User: The target is human lysosomal thioesterase PPT2, and the binder is an antibody Fv. What is the site like?

Target: SYKPVIVVHGLFDSSYSFRHLLEYINETHPGTVVTVLDLFDGRESLRPLWEQVQGFREAVVPIMAKAPQGVHLICYSQGGLVCRALLSVMDDHNVDSFISLSSPQMGQYGDTDYLKWLFPTSMRSNLYRICYSPWGQEFSICNYWHDPHHDDLYLNASSFLALINGERDHPNATVWRKNFLRVGHLVLIGGPDDGVITPWQSSFFGFYDANETVLEMEEQLVYLRDSFGLKTLLARGAIVRCPMAGISHTAWHSNRTLYETCIEPWLS

Starting design: VH: QVQLVQSGAEVKKPGSSVKVSCKASGGTFSNYAISWVRQAPGQGLEYLGYIIPIYGTPNYNEKFKGRVTITADKSTSTAYMELSSLRSEDTAVYYCARGSKYFDWTPYYMDVWGQGTMVTVSS VL: DVVMTQSPLSLPVTLGQPASISCRSSQSLVHSDGNTYLYWFQQRPGQSPRRLIYKVSNRDSGVPDRFSGSGSGTDFTLKISRVEAEDVGVYYCMQGTYWPPTFGQGTKLEIK

The two are predicted to dock like this:
Amino acid sequence: SYKPVIVVHGLFDSSYSFRHLLEYINETHPGTVVTVLDLFDGRESLRPLWEQVQGFREAVVPIMAKAPQGVHLICYSQGGLVCRALLSVMDDHNVDSFISLSSPQMGQYGDTDYLKWLFPTSMRSNLYRICYSPWGQEFSICNYWHDPHHDDLYLNASSFLALINGERDHPNATVWRKNFLRVGHLVLIGGPDDGVITPWQSSFFGFYDANETVLEMEEQLVYLRDSFGLKTLLARGAIVRCPMAGISHTAWHSNRTLYETCIEPWLS
Amino acid sequence: QVQLVQSGAEVKKPGSSVKVSCKASGGTFSNYAISWVRQAPGQGLEYLGYIIPIYGTPNYNEKFKGRVTITADKSTSTAYMELSSLRSEDTAVYYCARGSKYFDWTPYYMDVWGQGTMVTVSS
Amino acid sequence: DVVMTQSPLSLPVTLGQPASISCRSSQSLVHSDGNTYLYWFQQRPGQSPRRLIYKVSNRDSGVPDRFSGSGSGTDFTLKISRVEAEDVGVYYCMQGTYWPPTFGQGTKLEIK
């Protein structure tokens, strides 16, 4: 039998978005128990990410307890950050495959329709004034906003991303790294035609330097210092990078070729 | 000073397959996109697809999906493009091209090109 | 697929005179990251294509400064300030903003 699959959705999202993914899993892995967590739907996805992590933690504990052989996580967009934080804070998780579907793992520095809706007069070059304030950090979008031109503000003000990346000192950092390293595989999925995640390489732990040149995962300080375990995972052969062009942000969970190529092999 | 050297010209019958190789020298290979583009006689350029060898996962222009297979061998710094079920309209020069490093990447930069491989499909 | 339309398709030019090639896309080429992925290639007779211009206006290393690119949105231009004999060949624009990349039909530049 196949391990249970837990699905965590993204910003302004709900369980209905994953109907095609559920169909694909059922066709290729019949009998798999798939749970799409129905928490923080729609506007509730704007709540602070630590609040979301706590709620999702409570939901996954009984599922993991019923599956001592392990579970898989499929985590979409903002949901991938929630899942990575879960893996860090849970000393008893039993996740084999952590599958990150176009998630802004190193942050976001791009204008989106959602940002324009929330902050209609702001552009990416000045959004740091909102996001790096205590008020701004009450919105999930700002919890992973990463302005490469104001790195000192990011490092000081980020209440979520800078902490889970180990970019700012935290007393739990050693324990979080230990917990994250218990994952069997880290499967990174994304691509250049996503249209929302900026830079799209954030889904692969790449990000801008101060000149907006993208540095790859292996060039990032968090990798080089092994702050939360990326270097260790790569050395074990546990990181799978599966880029795919031609897929827009809302299509990652409804593209059959993407599923067959990047997801299906990891759902043992 | 990276160079891409392709395999020699081929003459093929309709219904058969052709596999063209593209060997990189004088630079790194595995973390750059390798694109394939073709040019029918007297016609323009048409994009087939790419592969990033470190990932091993190709991406194809939908127009050719099902007939084209793009692969890479990191140990020999060689990419391959195979086109099956050949038709007379597949007669073309087939080029490989290397883009920028994949994290600075679009495969569409195509700043280094191979010399081309003429594939002729006739009975 | 994004359609790229070049004009003219044939461009006879007197040596030393300027040349201008137009390229129009069926939709805006501005990517969500703010870049415009519009490229120009030159193909001399019997040779592989050579990239001249990337991202609208940036000349590649080794490309003479008589070549310049400009434009925005859907309308783009390649200019040669003074045509030389070595400039004979076919010029292609290409968009890389949308999958799959697509090329213009080509403009054949000839010396009168």

Expert: It spans loops, strands and helices, including the target stretches Pro192 to Phe204 and Arg241 to Ile247. Numbering is sequential along each chain. All structures and outcomes here are computed, with nothing measured in a lab.

User: The first trial makes heavy P58A in CDR-H2 and light Y98H in CDR-L3. The start has no reliable pose to show contacts. Does this make it stick better?

Expert: Yes, predicted binding improves, and this becomes the parent, the design to beat. Heavy Ala58 grazes target Met244 and Thr257, while light His98 makes no lasting contact. These contacts hardly explain the gain, and neither substitution can be credited alone.

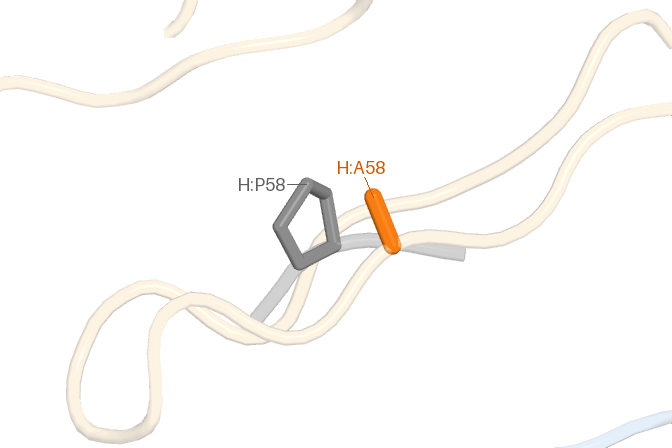
Heavy P58A, old side chain gray and new orange, with no target residue (blue in close-ups) near enough to draw. The close-ups each come from a single predicted structure, whose polar contacts are dashed; a bond that most other predictions lack is treated as absent in the text.

User: Next are heavy W105S in CDR-H3 and the reversion light H98Y. Neither old residue holds a target contact. Is binding better or worse?

Expert: Worse, by prediction, so the parent stays. The pose becomes uncertain, and the contacts do not say why.

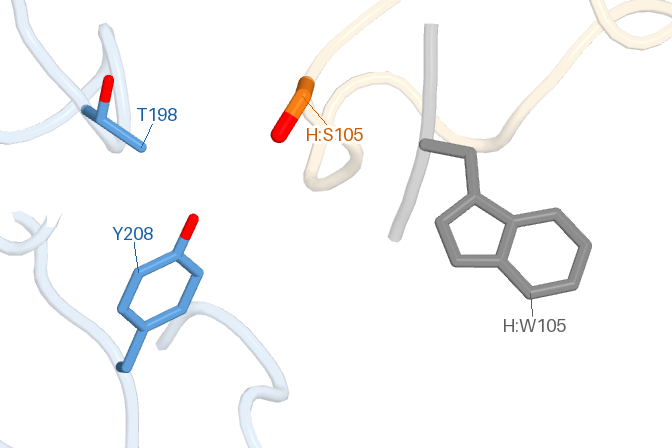
Heavy W105S near target Thr198 and Tyr208, with the parent overlaid on the new pose.

User: Do heavy Y50W and Y102I with light D33W and W99L help or hurt? Heavy Tyr50 lies against target Ala245 and hydrogen-bonds to its backbone, and heavy Tyr102 meets target Pro243. Light Asp33 brushes target Tyr208, and light Trp99 covers target Ala245 and Gly246.

Expert: They hurt predicted binding and are dropped. No dependable pose remains, perhaps because three contacts with one target segment are disturbed together.

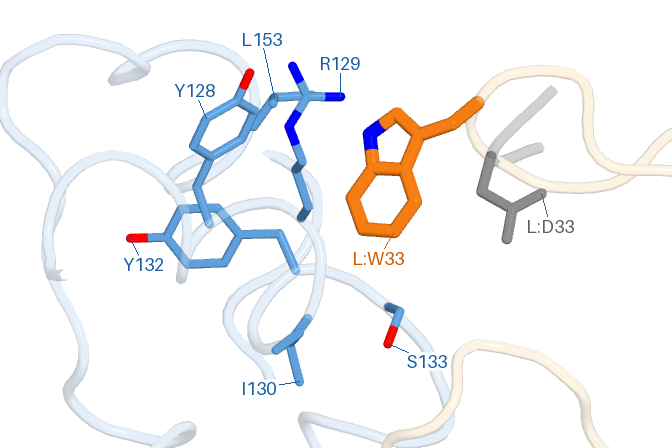
Light D33W near target Tyr128, Arg129 and Tyr132, with the parent overlaid on the new pose.

User: Take heavy Y50F, I52W, A58Y and P107Q with light W99L. Heavy Tyr50 and light Trp99 hold target Ala245. Heavy Ile52 skims target Pro243, heavy Ala58 target Met244 and Thr257, and heavy Pro107 target Pro192 and Ala245. Stronger or weaker?

Expert: Weaker in the prediction, again without a trustworthy pose, so the parent stands. Phenylalanine lacks the hydroxyl for the backbone hydrogen bond, which may contribute, but five substitutions blur the cause.

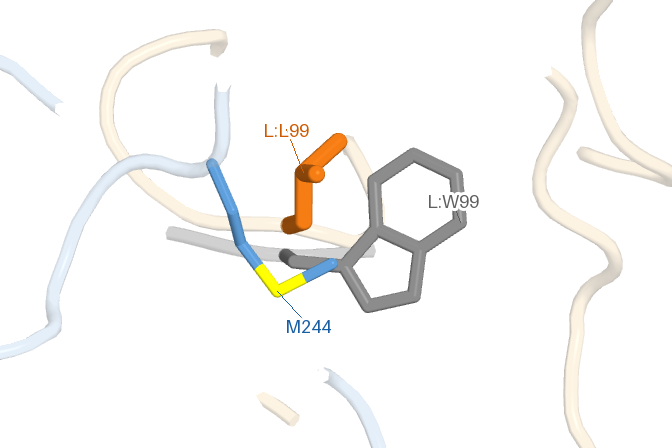
Light W99L near target Met244, with the parent overlaid on the new pose.

User: Now heavy N31S in CDR-H1, I54E in CDR-H2, and Y102W and W105S in CDR-H3 join light H98Y. Of the old residues, only heavy Tyr102 has a steady partner, target Pro243. Should this bind worse?

Expert: No, it is predicted to bind far better and becomes the parent. Heavy Trp102 spans target Phe204, Arg241 and Pro243. Heavy Ser105 lightly meets target Pro192, Trp200 and Gln201, and light Tyr98 grazes target Asp193. The larger indole plausibly covers more aromatic and aliphatic surface, though its share is not isolated. Heavy W105S and light H98Y hurt as a pair earlier, so the other substitutions apparently outweigh or alter their effect.

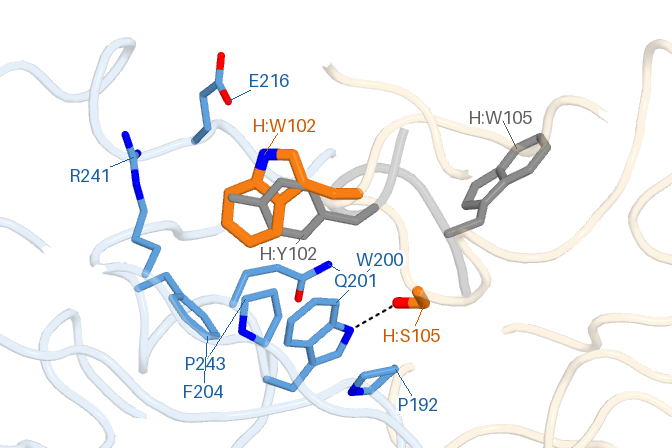
Heavy Y102W and W105S among target Trp200, Gln201, Phe204, Arg241 and Pro243.

User: Heavy Ser31 has no regular partner, while heavy Thr57 in CDR-H2 rests on target Cys242. Do heavy S31N and T57I improve binding?

Expert: No, modelled binding is far worse, and both are discarded. The pose is unreliable, possibly because isoleucine is too large or too nonpolar here.

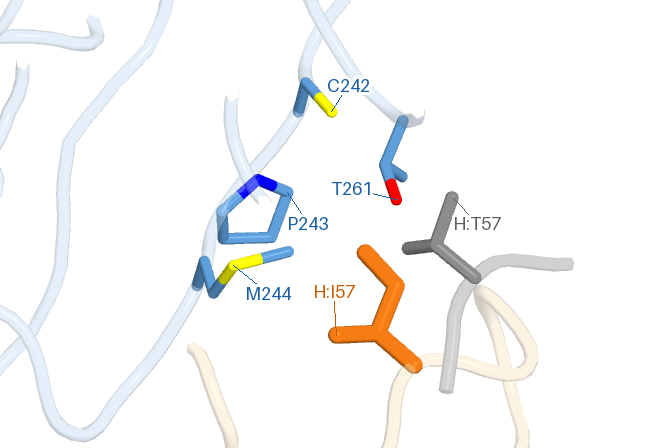
Heavy T57I beside target Cys242, Pro243, Met244 and Thr261.

User: Heavy S31N now comes with heavy F103Y in CDR-H3. Heavy Phe103 lies against target Gln201, Val214, Leu215 and Glu216, and its backbone hydrogen-bonds to that glutamine. Better or worse?

Expert: Neither; predicted binding is about equal, and the parent stays. Heavy Tyr103 keeps the backbone bond but packs only against target Glu216, while heavy Ile52 settles onto target Pro243. That gain may offset the lost packing.

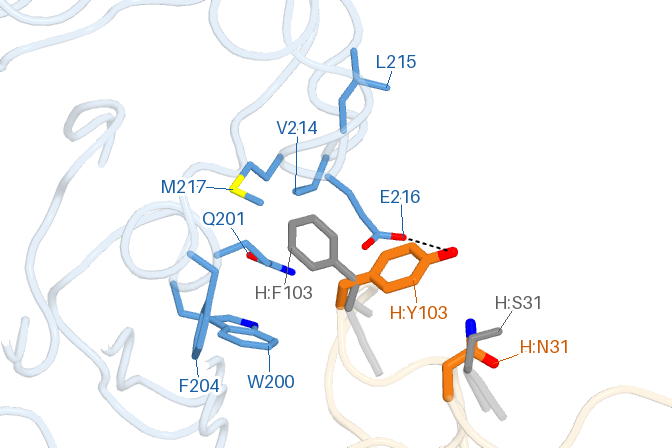
Heavy F103Y and S31N, with target Gln201, Val214, Leu215 and Glu216.

User: Does heavy S31N with T57V, again replacing the threonine on target Cys242, help or hurt?

Expert: It hurts predicted binding greatly and is dropped, with no credible pose. Valine is about threonine's size, so the missing hydroxyl explains both replacements better than bulk does. Heavy S31N is a less likely cause, being tolerated alongside F103Y.

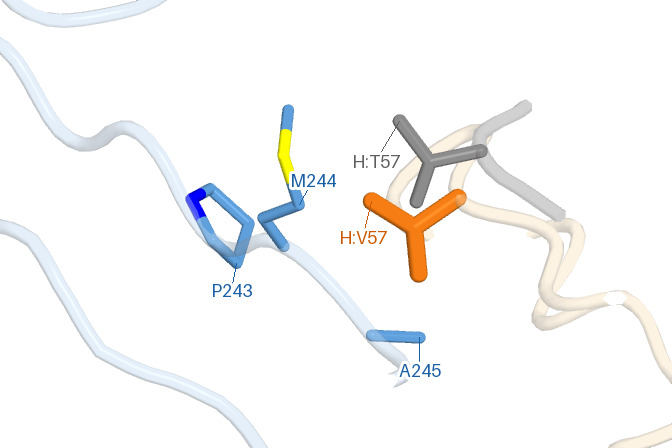
Heavy T57V near target Pro243, Met244 and Ala245, with the parent overlaid on the new pose.

User: Heavy Asp104 in CDR-H3 only brushes target Trp200 and Gln201. Would heavy S31N with D104G give a stronger or weaker binder?

Expert: Far weaker, as computed, so the parent remains. Heavy Gly104 still grazes target Gln201, but heavy Trp102 loses target Arg241, and heavy Phe103 loses target Val214 and Leu215. Glycine may loosen the loop that positions both rings.

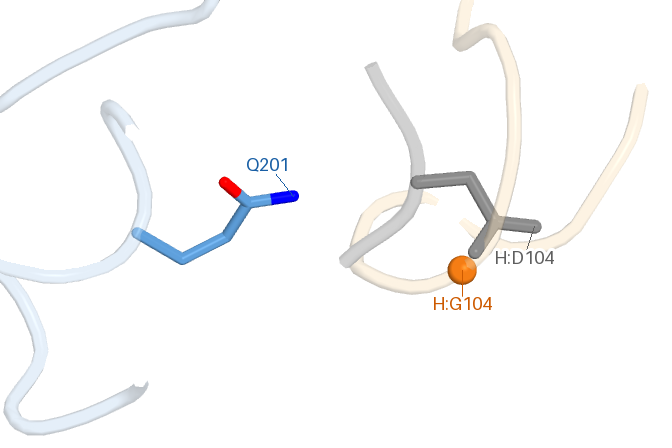
Heavy D104G beside target Gln201.

User: Consider heavy S31N and A33Y in CDR-H1, heavy Y109G in CDR-H3, and light H31R in CDR-L1. Of the old residues, only light His31 engages, hydrogen-bonding to the backbone of target Pro192. Should this bind worse?

Expert: No, it is expected to bind far better and is the new parent. Light Arg31 keeps that bond and adds a salt bridge to target Asp193. Heavy Tyr33 meets target Ala245 as light Trp99 leaves it. Heavy Ile52 and Thr57 gain packing against target Pro243 and Met244 respectively, and heavy Ser105 hydrogen-bonds to target Gln201. Charge pairing and added ring surface may both contribute.

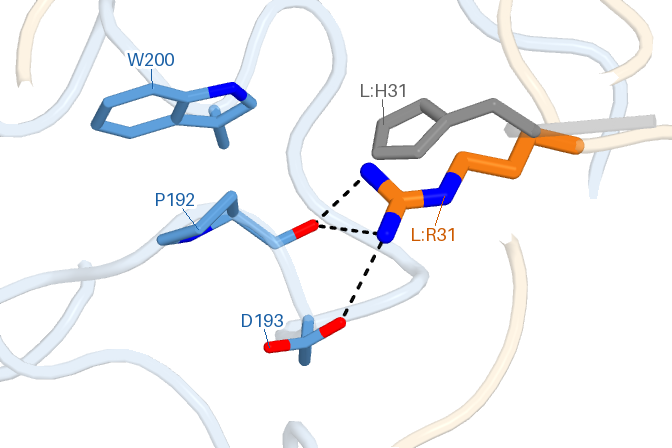
Light H31R with target Pro192, Asp193 and Trp200.

User: Do heavy G109Y with light S32Y and Y98R make it stick better? Heavy Gly109 has no stable contact, and light Tyr98 skims target Asp193. Light Ser32 in CDR-L1 touches and hydrogen-bonds to target Thr198, and pairs backbone to backbone with target Asp111.

Expert: No, predicted binding is slightly worse, so none is kept. Light Tyr32 lies against target Gly195, Val196 and Thr198 and bonds to the backbone of target Ile197. Light Arg98 only grazes target Asp193, and heavy Tyr109 finds no partner. The new contacts may not quite repay serine's two hydrogen bonds.

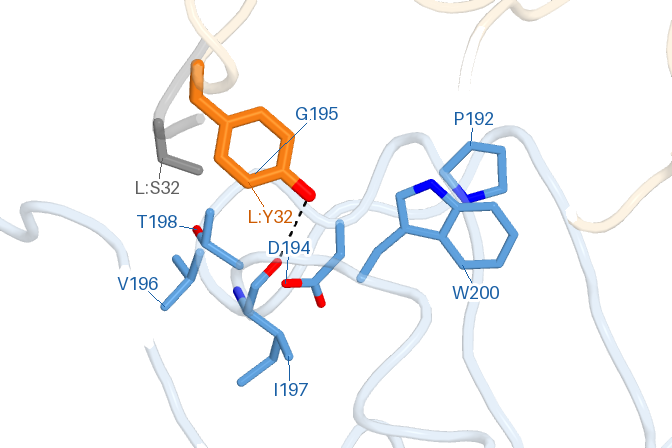
Light S32Y beside target Gly195, Val196, Ile197 and Thr198.

User: The backbone of light Asp33 in CDR-L1 hydrogen-bonds to target Arg124. Tell me whether light D33S with heavy G109Y binds better or worse.

Expert: Slightly worse in the prediction, so the parent holds. Light Ser33 keeps the bond, but light Ser32 loses its packing against target Thr198. Aspartate may help position the loop or complement the nearby arginine's charge.

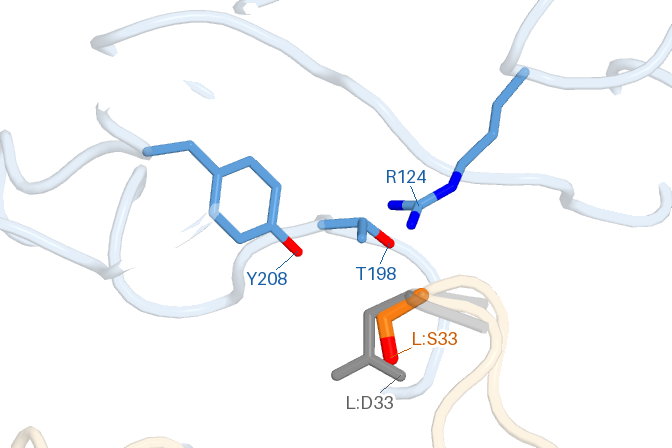
Light D33S with target Arg124, Thr198 and Tyr208.

User: Heavy K101R, M110F and V112I replace CDR-H3 residues without persistent target contacts. Do they help or hurt?

Expert: Neither, as modelled, and the parent is unchanged. Heavy Arg101 forms a salt bridge with target Glu216, while the other two stay unengaged. Heavy Ser105 loses its bond to target Gln201 and heavy Tyr108 its packing against target Ala245, possibly cancelling the benefit.

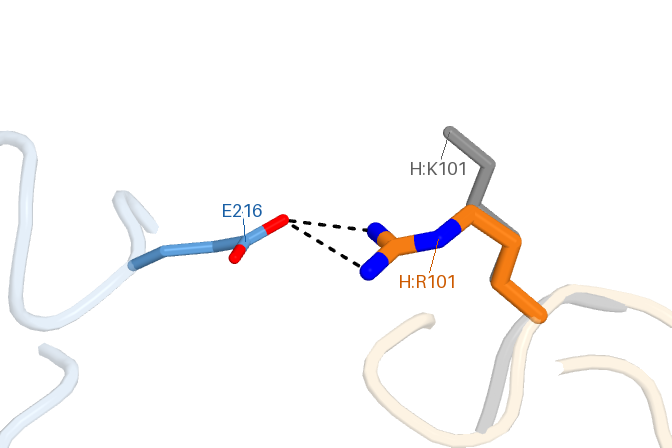
Heavy K101R beside target Glu216.

User: Heavy G109Y with light Y98H replaces an unengaged glycine and the tyrosine brushing target Asp193. Stronger or weaker?

Expert: Neither; predicted binding is comparable, and the parent stays. Neither new residue holds the target. Packing lapses between heavy Tyr108 and target Ala245, and between light Ser32 and target Thr198, apparently at little cost. This hints that the two slight declines came from their light substitutions, though lost packing alone would not explain D33S.

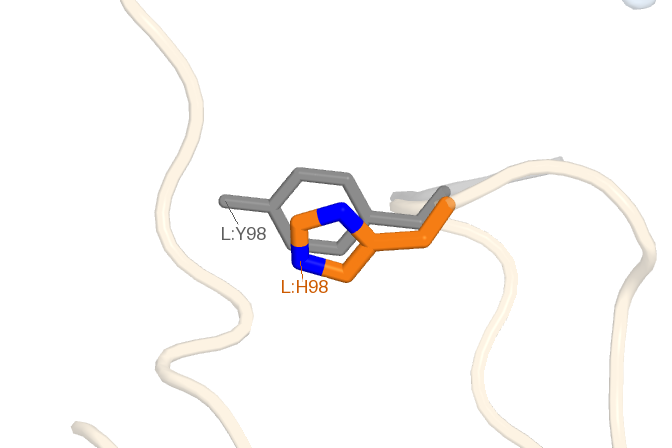
Light Y98H, with no target residue close enough to draw.

User: Which design comes out best, and what does this target want?

Expert: The tenth trial's design, predicted to bind far better than the start, with a confident interface. It carries heavy A33Y, I54E, P58A, Y102W, W105S and Y109G, plus light H31R.

Final design: VH: QVQLVQSGAEVKKPGSSVKVSCKASGGTFSNYYISWVRQAPGQGLEYLGYIIPEYGTANYNEKFKGRVTITADKSTSTAYMELSSLRSEDTAVYYCARGSKWFDSTPYGMDVWGQGTMVTVSS VL: DVVMTQSPLSLPVTLGQPASISCRSSQSLVRSDGNTYLYWFQQRPGQSPRRLIYKVSNRDSGVPDRFSGSGSGTDFTLKISRVEAEDVGVYYCMQGTYWPPTFGQGTKLEIK

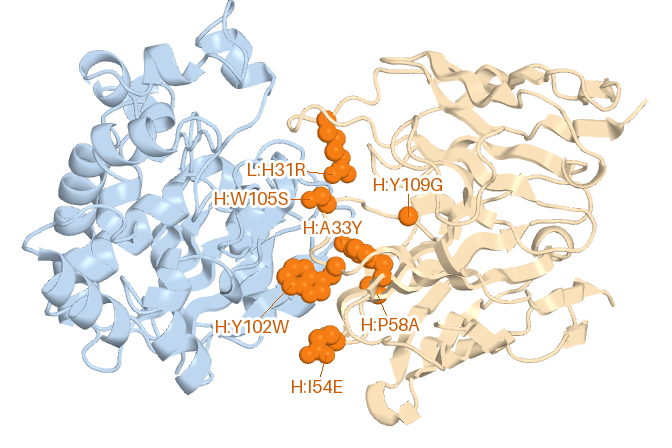
The final complex, target pale blue and binder pale orange, with side chains that differ from the start as orange spheres.

The predictions favor aromatic packing combined with hydrogen bonds to the target's backbone. Heavy Trp102 spans target Trp200, Phe204, Arg241 and Pro243, and heavy Phe103 covers target Val214 to Glu216. Heavy Tyr33, Tyr50 and Tyr55 and light Trp99 line target Arg241 to Gly246, whose backbone bonds to heavy Tyr50, Thr57 and Asn59.

They also favor a positive side chain at light 31 and a hydrogen-bonding tyrosine at heavy 108, both facing target Asp193. Small polar serines at heavy 105 and light 32 suit target Gln201 and Thr198 respectively.

They argue against nonpolar replacements for heavy Thr57, glycine at heavy 104, and sweeping changes involving heavy Tyr50 and light Trp99. An added salt bridge may bring no predicted gain when existing contacts are lost with it.